Designing a minibinder against a bacterial carrier domain

A leucine sits near the start of a helix in the target, a bacterial carrier domain-containing protein, with an aspartate close by and glutamates farther along. A 63-residue binder lays two helices against this site. Every structure and change in binding described here comes from computer prediction, not from experiment.

Target sequence: MSEITLDRLVTVIRECAGDSDEFDLDGDILDVTFEELGYDSLALLEISARLQEEFGATVSETEMETPRITLRLLNEAVRSDADRTDADRTDSSEVAA

Starting binder: QNETITEDELFLILKIIISILLILRRRRRNGEASEEEEVLESILESIFDYLRDEYRARKRARR

A model of the two together, with the target as the first chain:
């Protein structure tokens, strides 16, 4: 399964913005908002960009309210992008003439 | 009256820069980036870092 897990999301969060002062990112944070975790809009913007860069997933920083929502959006975007990529490679015989 | 760039305006600039960076990075990965685009990418990364620090400094001072 190539599903993106909370652990991978937490890794990206730490790389972009560091640990939360108020929460253990390895704890039960799925429904804790990023604002409550201590991440401002700029941190979320950087995380969003990193996610797109790493996974090809377009997830808006304004939609990233909680890790649960973010993981859902991320995995949905990755599935769509993977399908498009595979289709492009499979249909490479479809050259513009 | 106030000619100071607001926190919201600065954030908008940061969003624009990062959107451009994502495009340039994708083009670089695909082997499509020109030398000028690679230079632009580096410059925008430096500007982003500078403005990020400015944004956070203003947000802290406002509180």
């Amino acid at each position: 399964m190539s599903e993106i897990t909370l652990d991978r999301l937490v890794t990206v969060i730490r790389e972009c913005a560091g640990d939360s002062d108020e929460f253990d990112l390895d704890g039960d944070i799925l429904d804790v908002t990023f604002e409550e975790l201590g991440y401002d809009s700029l941190a979320l913007l950087e995380i969003s960009a990193r996610l797109q860069e790493e996974f090809g997933a377009t997830v808006s920083e304004t939609e990233m309210e909680t890790p649960r929502i973010t993981l859902r959006l991320l995995n949905e975007a990755v599935r769509s992008d993977a399908d498009r990529t595979d289709a492009d490679r499979t249909d490479s015989s479809e050259v513009a003439a | 009256q106030n000619e100071t760039i607001t926190e919201d305006e600065l954030f908008l600039i940061l969003k624009i820069i990062i959107s451009i960076l994502l495009i340039l990075r994708r083009r670089r990965r695909n082997g499509e980036a020109s030398e000028e685009e690679e230079v632009l990418e580096s410059i925008l990364e430096s500007i982003f870092d500078y403005l990020r620090d400015e944004y956070r400094a203003r947000k802290r001072a406002r509180r």

That leucine is target L42. The binder's first helix runs along target S41, L42, L45, E46, A49, Q52 and E53 and reaches E61, while its second meets D40, L42 and E46. Edits always name binder residues, and the partners they touch belong to the target. Each round is compared with the baseline, the best design so far.

Round 1. F11H/I18N/R52M/K59Y changes both helices. F11 rests on target S41, L42 and L45, I18 on L45, E46 and A49, R52 touches L42 and pairs with E46, and K59 grazes D40 and S41. Predicted binding worsens. The variant cannot be placed reliably, but polar groups on the leucines and a lost salt bridge are plausible costs.

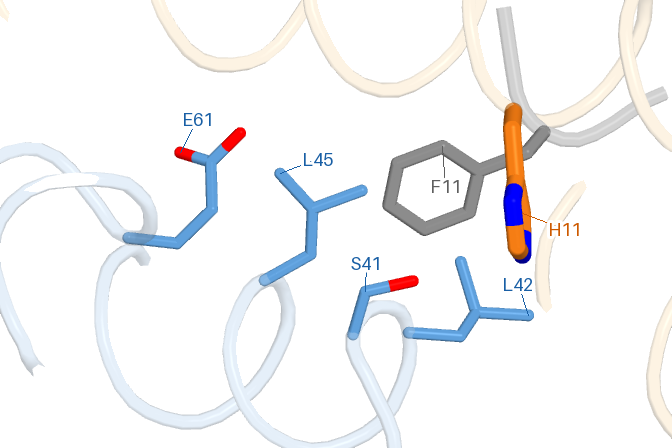
F11H beside target S41, L42, L45 and E61, with the old side chain gray, the new one orange and target residues blue. Throughout, dashed lines are the polar contacts of just the one model drawn; the text counts only contacts that most of the models share.

Round 2. R25K/R56V replaces two arginines: R25 forms a salt bridge with target E53, and R56 forms one with D40 while touching L42. The variant is predicted to perform worse than the baseline. Its placement is uncertain. Lysine keeps the charge, so the short, neutral valine is the likelier culprit.

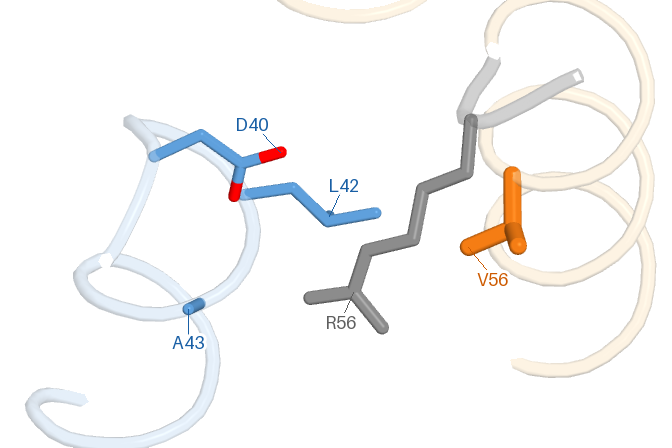
R56V near target D40, L42 and A43.

Round 3. F11R/L22A/F48M/R52Y alters F11 on the target leucines, L22 against A49 and Q52, F48 against E46, and R52, the charged partner of E46. Modelled binding suffers. No dependable pose emerges, and the loss may be spread over reduced nonpolar contact and the missing salt bridge.

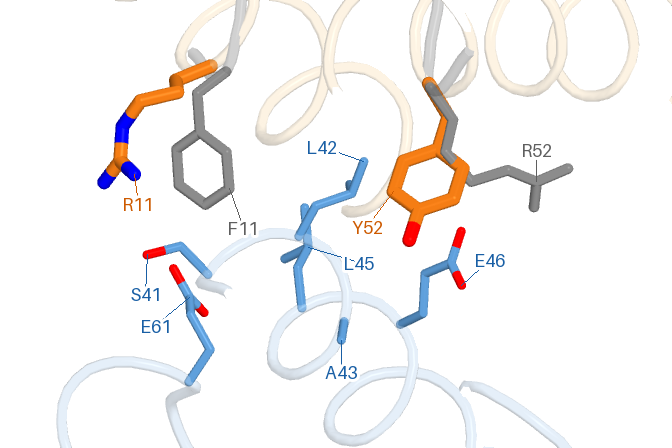
R52Y and F11R near target L42, L45 and E46, with the variant overlaid on the earlier pose.

Round 4. F11T/F48V shrinks the rings that cover target S41, L42 and L45 and lean on E46. The predicted bond is about as strong as in the baseline, which stays. T11 touches only L42, and V48 has no steady partner. The binder shifts, and its K15 leaves E61 to hydrogen-bond with S41 and touch L42, perhaps compensating for the smaller side chains.

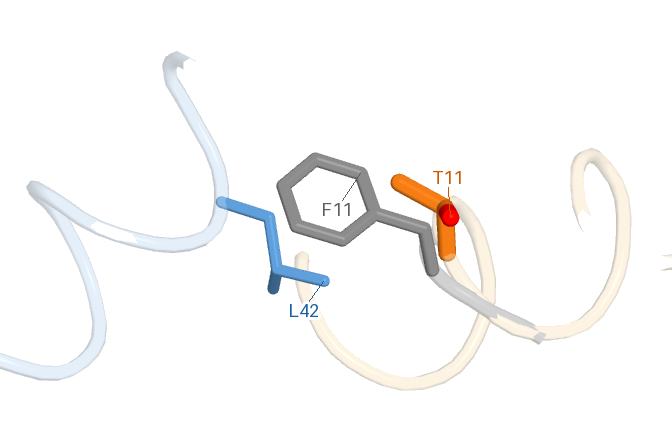
F11T beside target L42, with the old binder overlaid on the new pose.

Round 5. L14E/R52G replaces two residues touching target L42, one of which, R52, also pairs with E46. The edits render the binder far less potent in the prediction. No pose is trustworthy. A charge beside leucine is probably costly, and glycine both removes the salt bridge and tends to loosen helices.

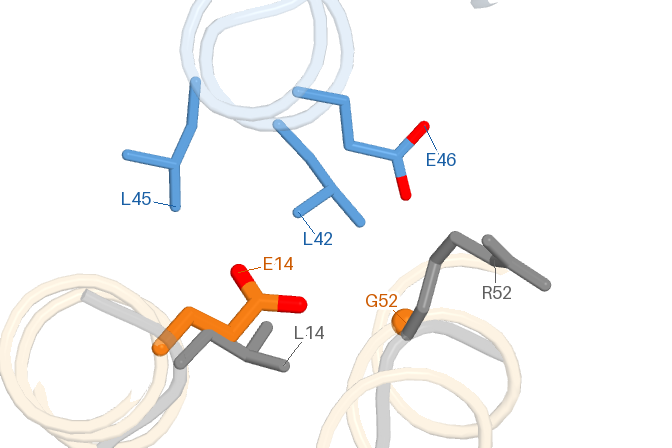
R52G and L14E near target L42, L45 and E46, with the variant overlaid on the earlier pose.

Round 6. F11E/R29I changes the ring on the target leucines and an arginine that just reaches E53. It is expected to lower affinity. E11 lands near target D40, I29 grazes Q52, and the shifted binder loses its K15–E61 and R56–D40 salt bridges. Repulsion between E11 and D40 is a likely contributor.

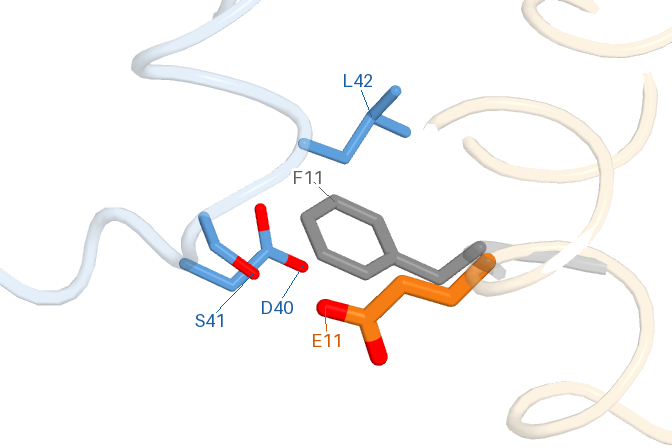
F11E near target D40, S41 and L42, with the old binder overlaid on the new pose.

Round 7. In R29K/F48Y/R56Y/A57R, the old R29 grazes target E53, F48 leans on E46, R56 pairs with D40 and touches L42, and A57 has no steady partner. Predicted binding improves, and this variant becomes the baseline. Y48 hydrogen-bonds to E46, and Y56 hydrogen-bonds to D40 while lying against D40 and L42. K29 still only grazes E53, and R57 stays clear. Tyrosine offers a ring for packing and a hydroxyl for a carboxylate, a plausible explanation, although no edit is isolated.

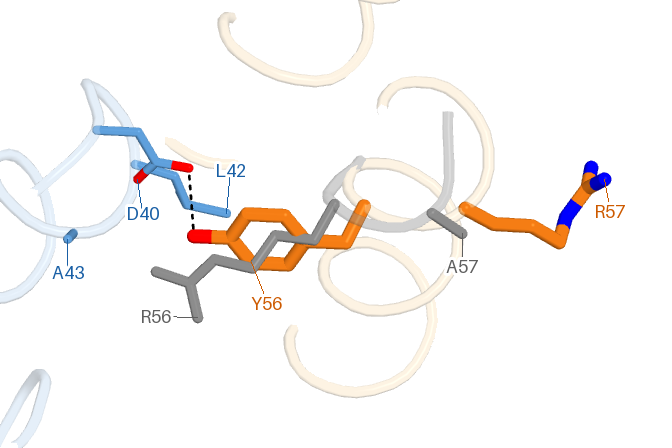
R56Y and A57R with target D40, L42 and A43.

Round 8. F11L/Y48K replaces F11, now touching target S41, L42, L45 and E61, and Y48, hydrogen-bonded to E46. The variant is computed to perform worse than the baseline. L11 keeps only L42, while K48 forms a salt bridge with E46. That charge pair apparently cannot make up for what the two rings provide.

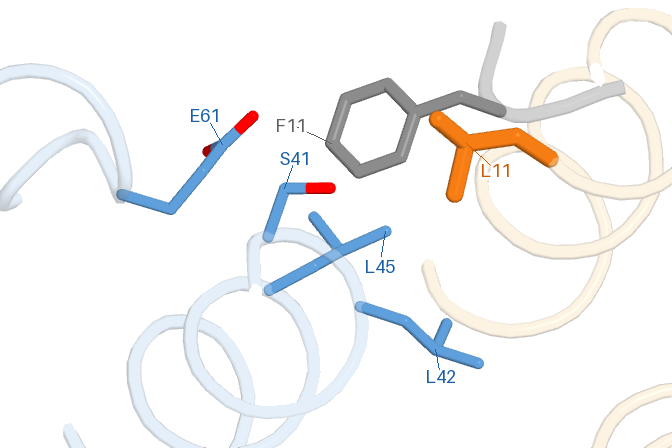
F11L beside target S41, L42, L45 and E61.

Round 9. In K15D/L22Y/K29L/Y55R, the old K15 touches target L45 and pairs with E61, L22 meets A49, Q52 and E53, K29 grazes E53, and Y55 rests on L42. Predicted binding suffers badly. The pose is unresolved, but aspartate facing E61 and arginine facing L42 both look like poor matches.

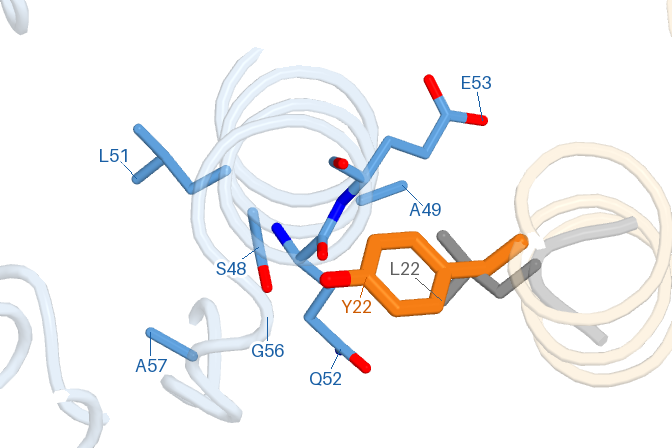
L22Y near target A49, Q52 and E53, with the variant overlaid on the earlier pose.

Round 10. Y48I/Y56M replaces the tyrosines that hydrogen-bond to target E46 and D40. The modelled bond is far weaker than in the baseline. No reliable pose remains. Neither new side chain can donate a hydrogen bond, which supports a role for the tyrosines as a pair without separating them.

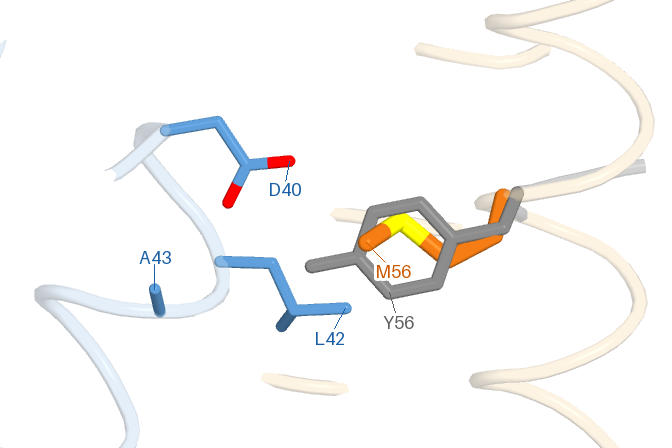
Y56M near target D40, L42 and A43, with the variant overlaid on the earlier pose.

Round 11. F11L/L14H/K29E changes two residues resting on target L42 and the lysine near E53. The edits render the binder less potent in the prediction. L11 touches S41 and L42 but loses L45 and E61, H14 stays on L42, and E29 has no steady contact. Thinner, more polar cover over the leucines may be responsible.

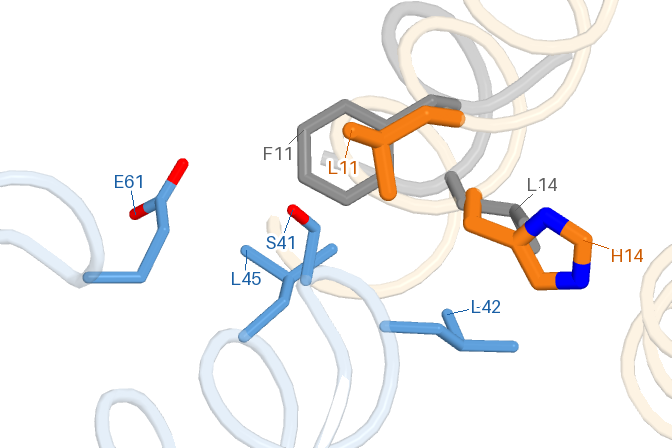
F11L and L14H beside target S41, L42, L45 and E61.

Round 12. F11M/R25Y/K29M replaces the ring on the target leucines, the arginine paired with E53 and the lysine grazing it. It is expected to lower affinity. M11 moves to D40, Y25 touches E53 without a charge pair, and M29 loses contact. Binder K15 also trades E61 for S41, as in round 4, but here the trade seems not to cover the losses.

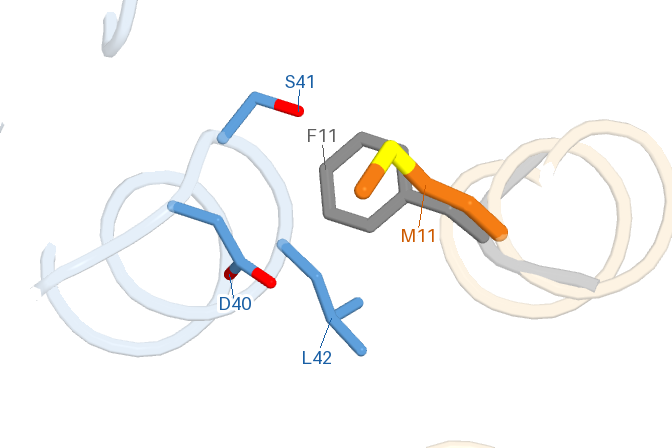
F11M near target D40, S41 and L42, with the old binder overlaid on the new pose.

Round 13. In F11Y/R26V/K29E/R52K, the old F11 covers the target leucines, R26 has no steady partner, K29 grazes E53, and R52 touches L42 and pairs with E46. Predicted binding holds, and the baseline stays. Y11 keeps S41, L42 and L45, and K52 keeps the salt bridge, so these swaps look conservative. V26 grazes E53, E29 sits near its like charge, and binder R25 loses its bridge to it, at little apparent cost.

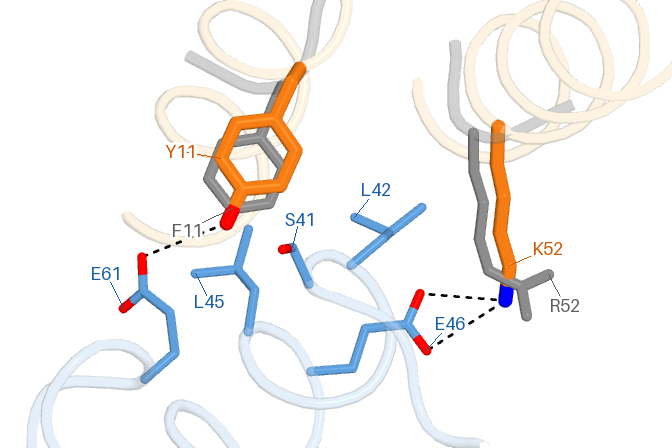
F11Y and R52K beside target S41, L42, L45, E46 and E61.

Round 14. F11L/K59Q changes the ring on the target leucines and K59, which in this baseline forms a salt bridge with D40. The variant is predicted to perform far worse than the baseline. L11 only brushes S41, L42 and L45, and Q59 has no steady partner. Loosening two neighboring holds together may explain the size of the drop.

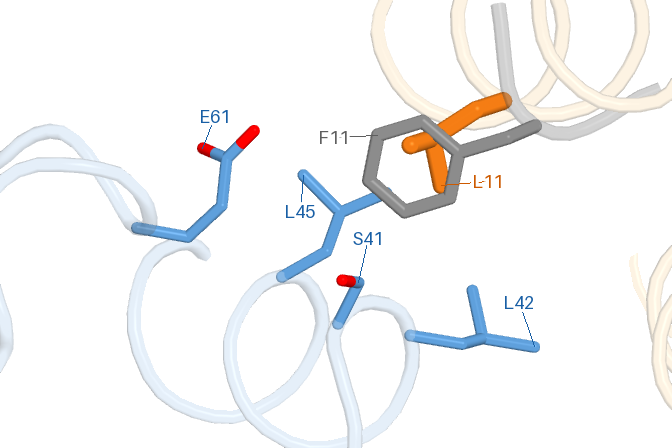
F11L near target S41, L42, L45 and E61.

Round 15. F11Y/L22Q/R25Q/K59E alters F11 on the target leucines, L22 against A49, Q52 and E53, and the partners of E53 and D40, R25 and K59. Computed binding suffers heavily. Y11 keeps S41, L42 and L45, but Q22 only skims A49 and Q52, Q25 loses contact, and E59 sits near the like-charged D40. Since round 13 tolerates Y11, the other edits are the likelier cause.

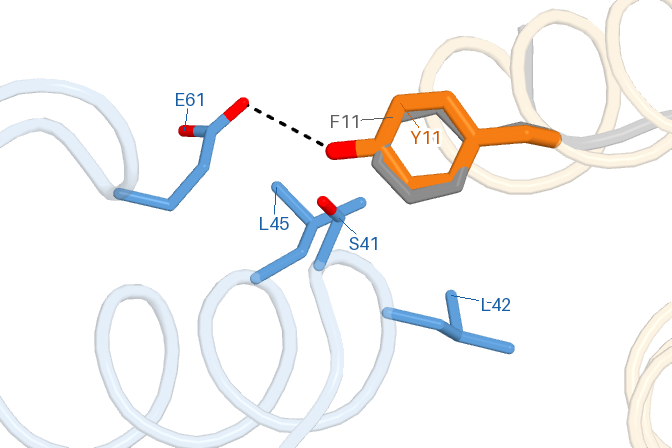
F11Y beside target S41, L42, L45 and E61.

Round 16. I16T/R63Q changes a first-helix residue and the last residue of the chain, neither in steady contact with the target. The predicted bond is stronger than in the baseline, and both edits carry forward. The new residues also stay clear of the target, so contacts do not explain the gain.

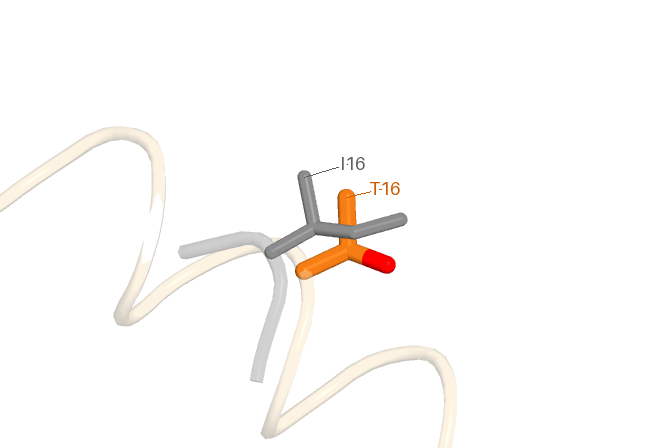
I16T, with no target residue close enough to draw.

Round 17. Q1S/E38L/Y50I changes the first residue and two in the second helix, none with a steady target partner. The edits render the binder more potent in the prediction, giving a new baseline. None gains a contact. An effect on the binder's own fold is possible but unproven.

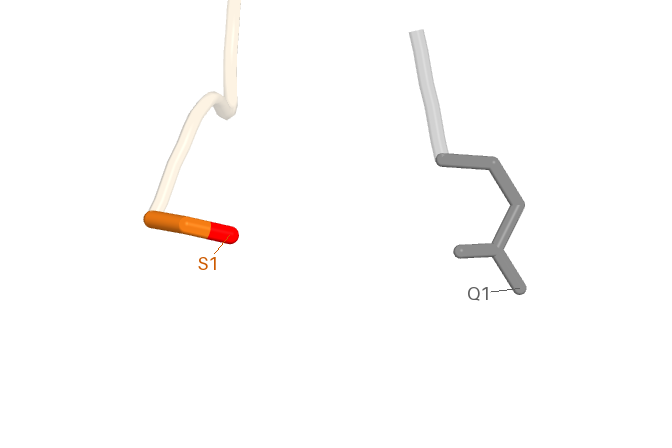
Q1S, with the old binder overlaid on the new pose and no target residue close enough to draw.

Round 18. In L22K/R26E/Y55R/K59R, the old L22 meets target A49, Q52 and E53, R26 has no steady partner, Y55 rests on L42, and K59 pairs with D40. The edits are expected to lower affinity sharply. The pose is uncertain, but charges replacing packing residues at 22 and 55 are plausible causes, echoing Y55R in round 9.

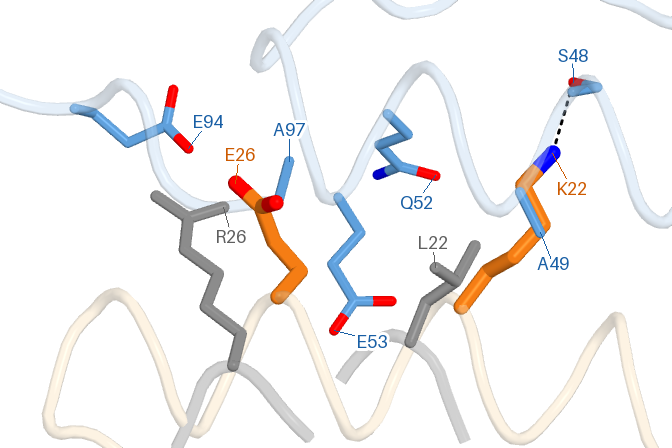
L22K and R26E near target A49, Q52 and E53.

Round 19. K15W/L22D/R52Y/Y56I replaces K15, paired with target E61, L22 against A49, Q52 and E53, R52, paired with E46, and Y56, hydrogen-bonded to D40. Predicted binding worsens greatly. No credible pose is found. Stripping partners from three target acids while putting aspartate near E53 probably leaves a poor electrostatic match.

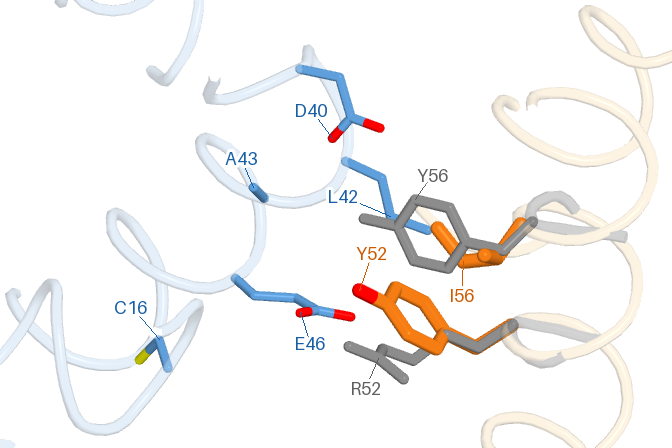
R52Y and Y56I near target D40, L42 and E46, with the variant overlaid on the earlier pose.

The best design is that of round 17, carrying Q1S/I16T/R29K/E38L/F48Y/Y50I/R56Y/A57R/R63Q. It is predicted to bind far better than the start, with a confidently modelled interface.

Final binder: SNETITEDELFLILKTIISILLILRRRRKNGEASEEELVLESILESIYDILRDEYYRRKRARQ

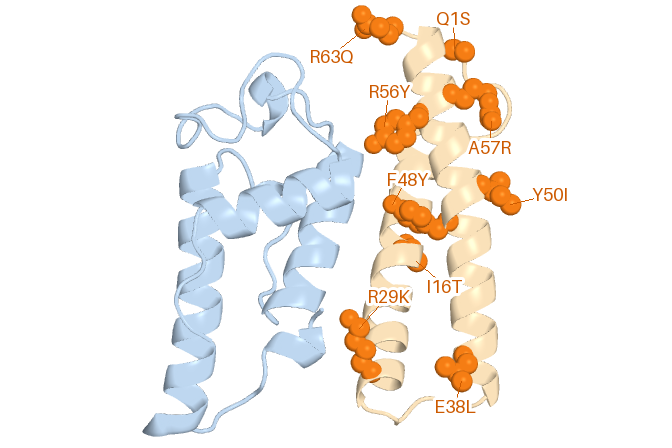
The final complex, with the target pale blue, the binder pale orange and side chains that differ from the start as orange spheres.

The predictions favor nonpolar cover for target L42 and L45, supplied by binder F11, L14, I18, Y55 and Y56, with L22 against A49. Position 11 appears to accept phenylalanine or tyrosine; threonine holds once, with a shifted pose, while every leucine variant falls behind.

Around that patch, they favor partners for the target's acids: Y56 and K59 for D40, Y48 and arginine or lysine at 52 for E46, and K15 for E61. R25 and K29 pair with E53 in the final design, though that edge looks more forgiving.

They disfavor acids at binder 11, 14, 15 and 59, charges at 22 and 55, and losing both Y48 and Y56. Because edits always come in groups, each preference for a single position remains an inference.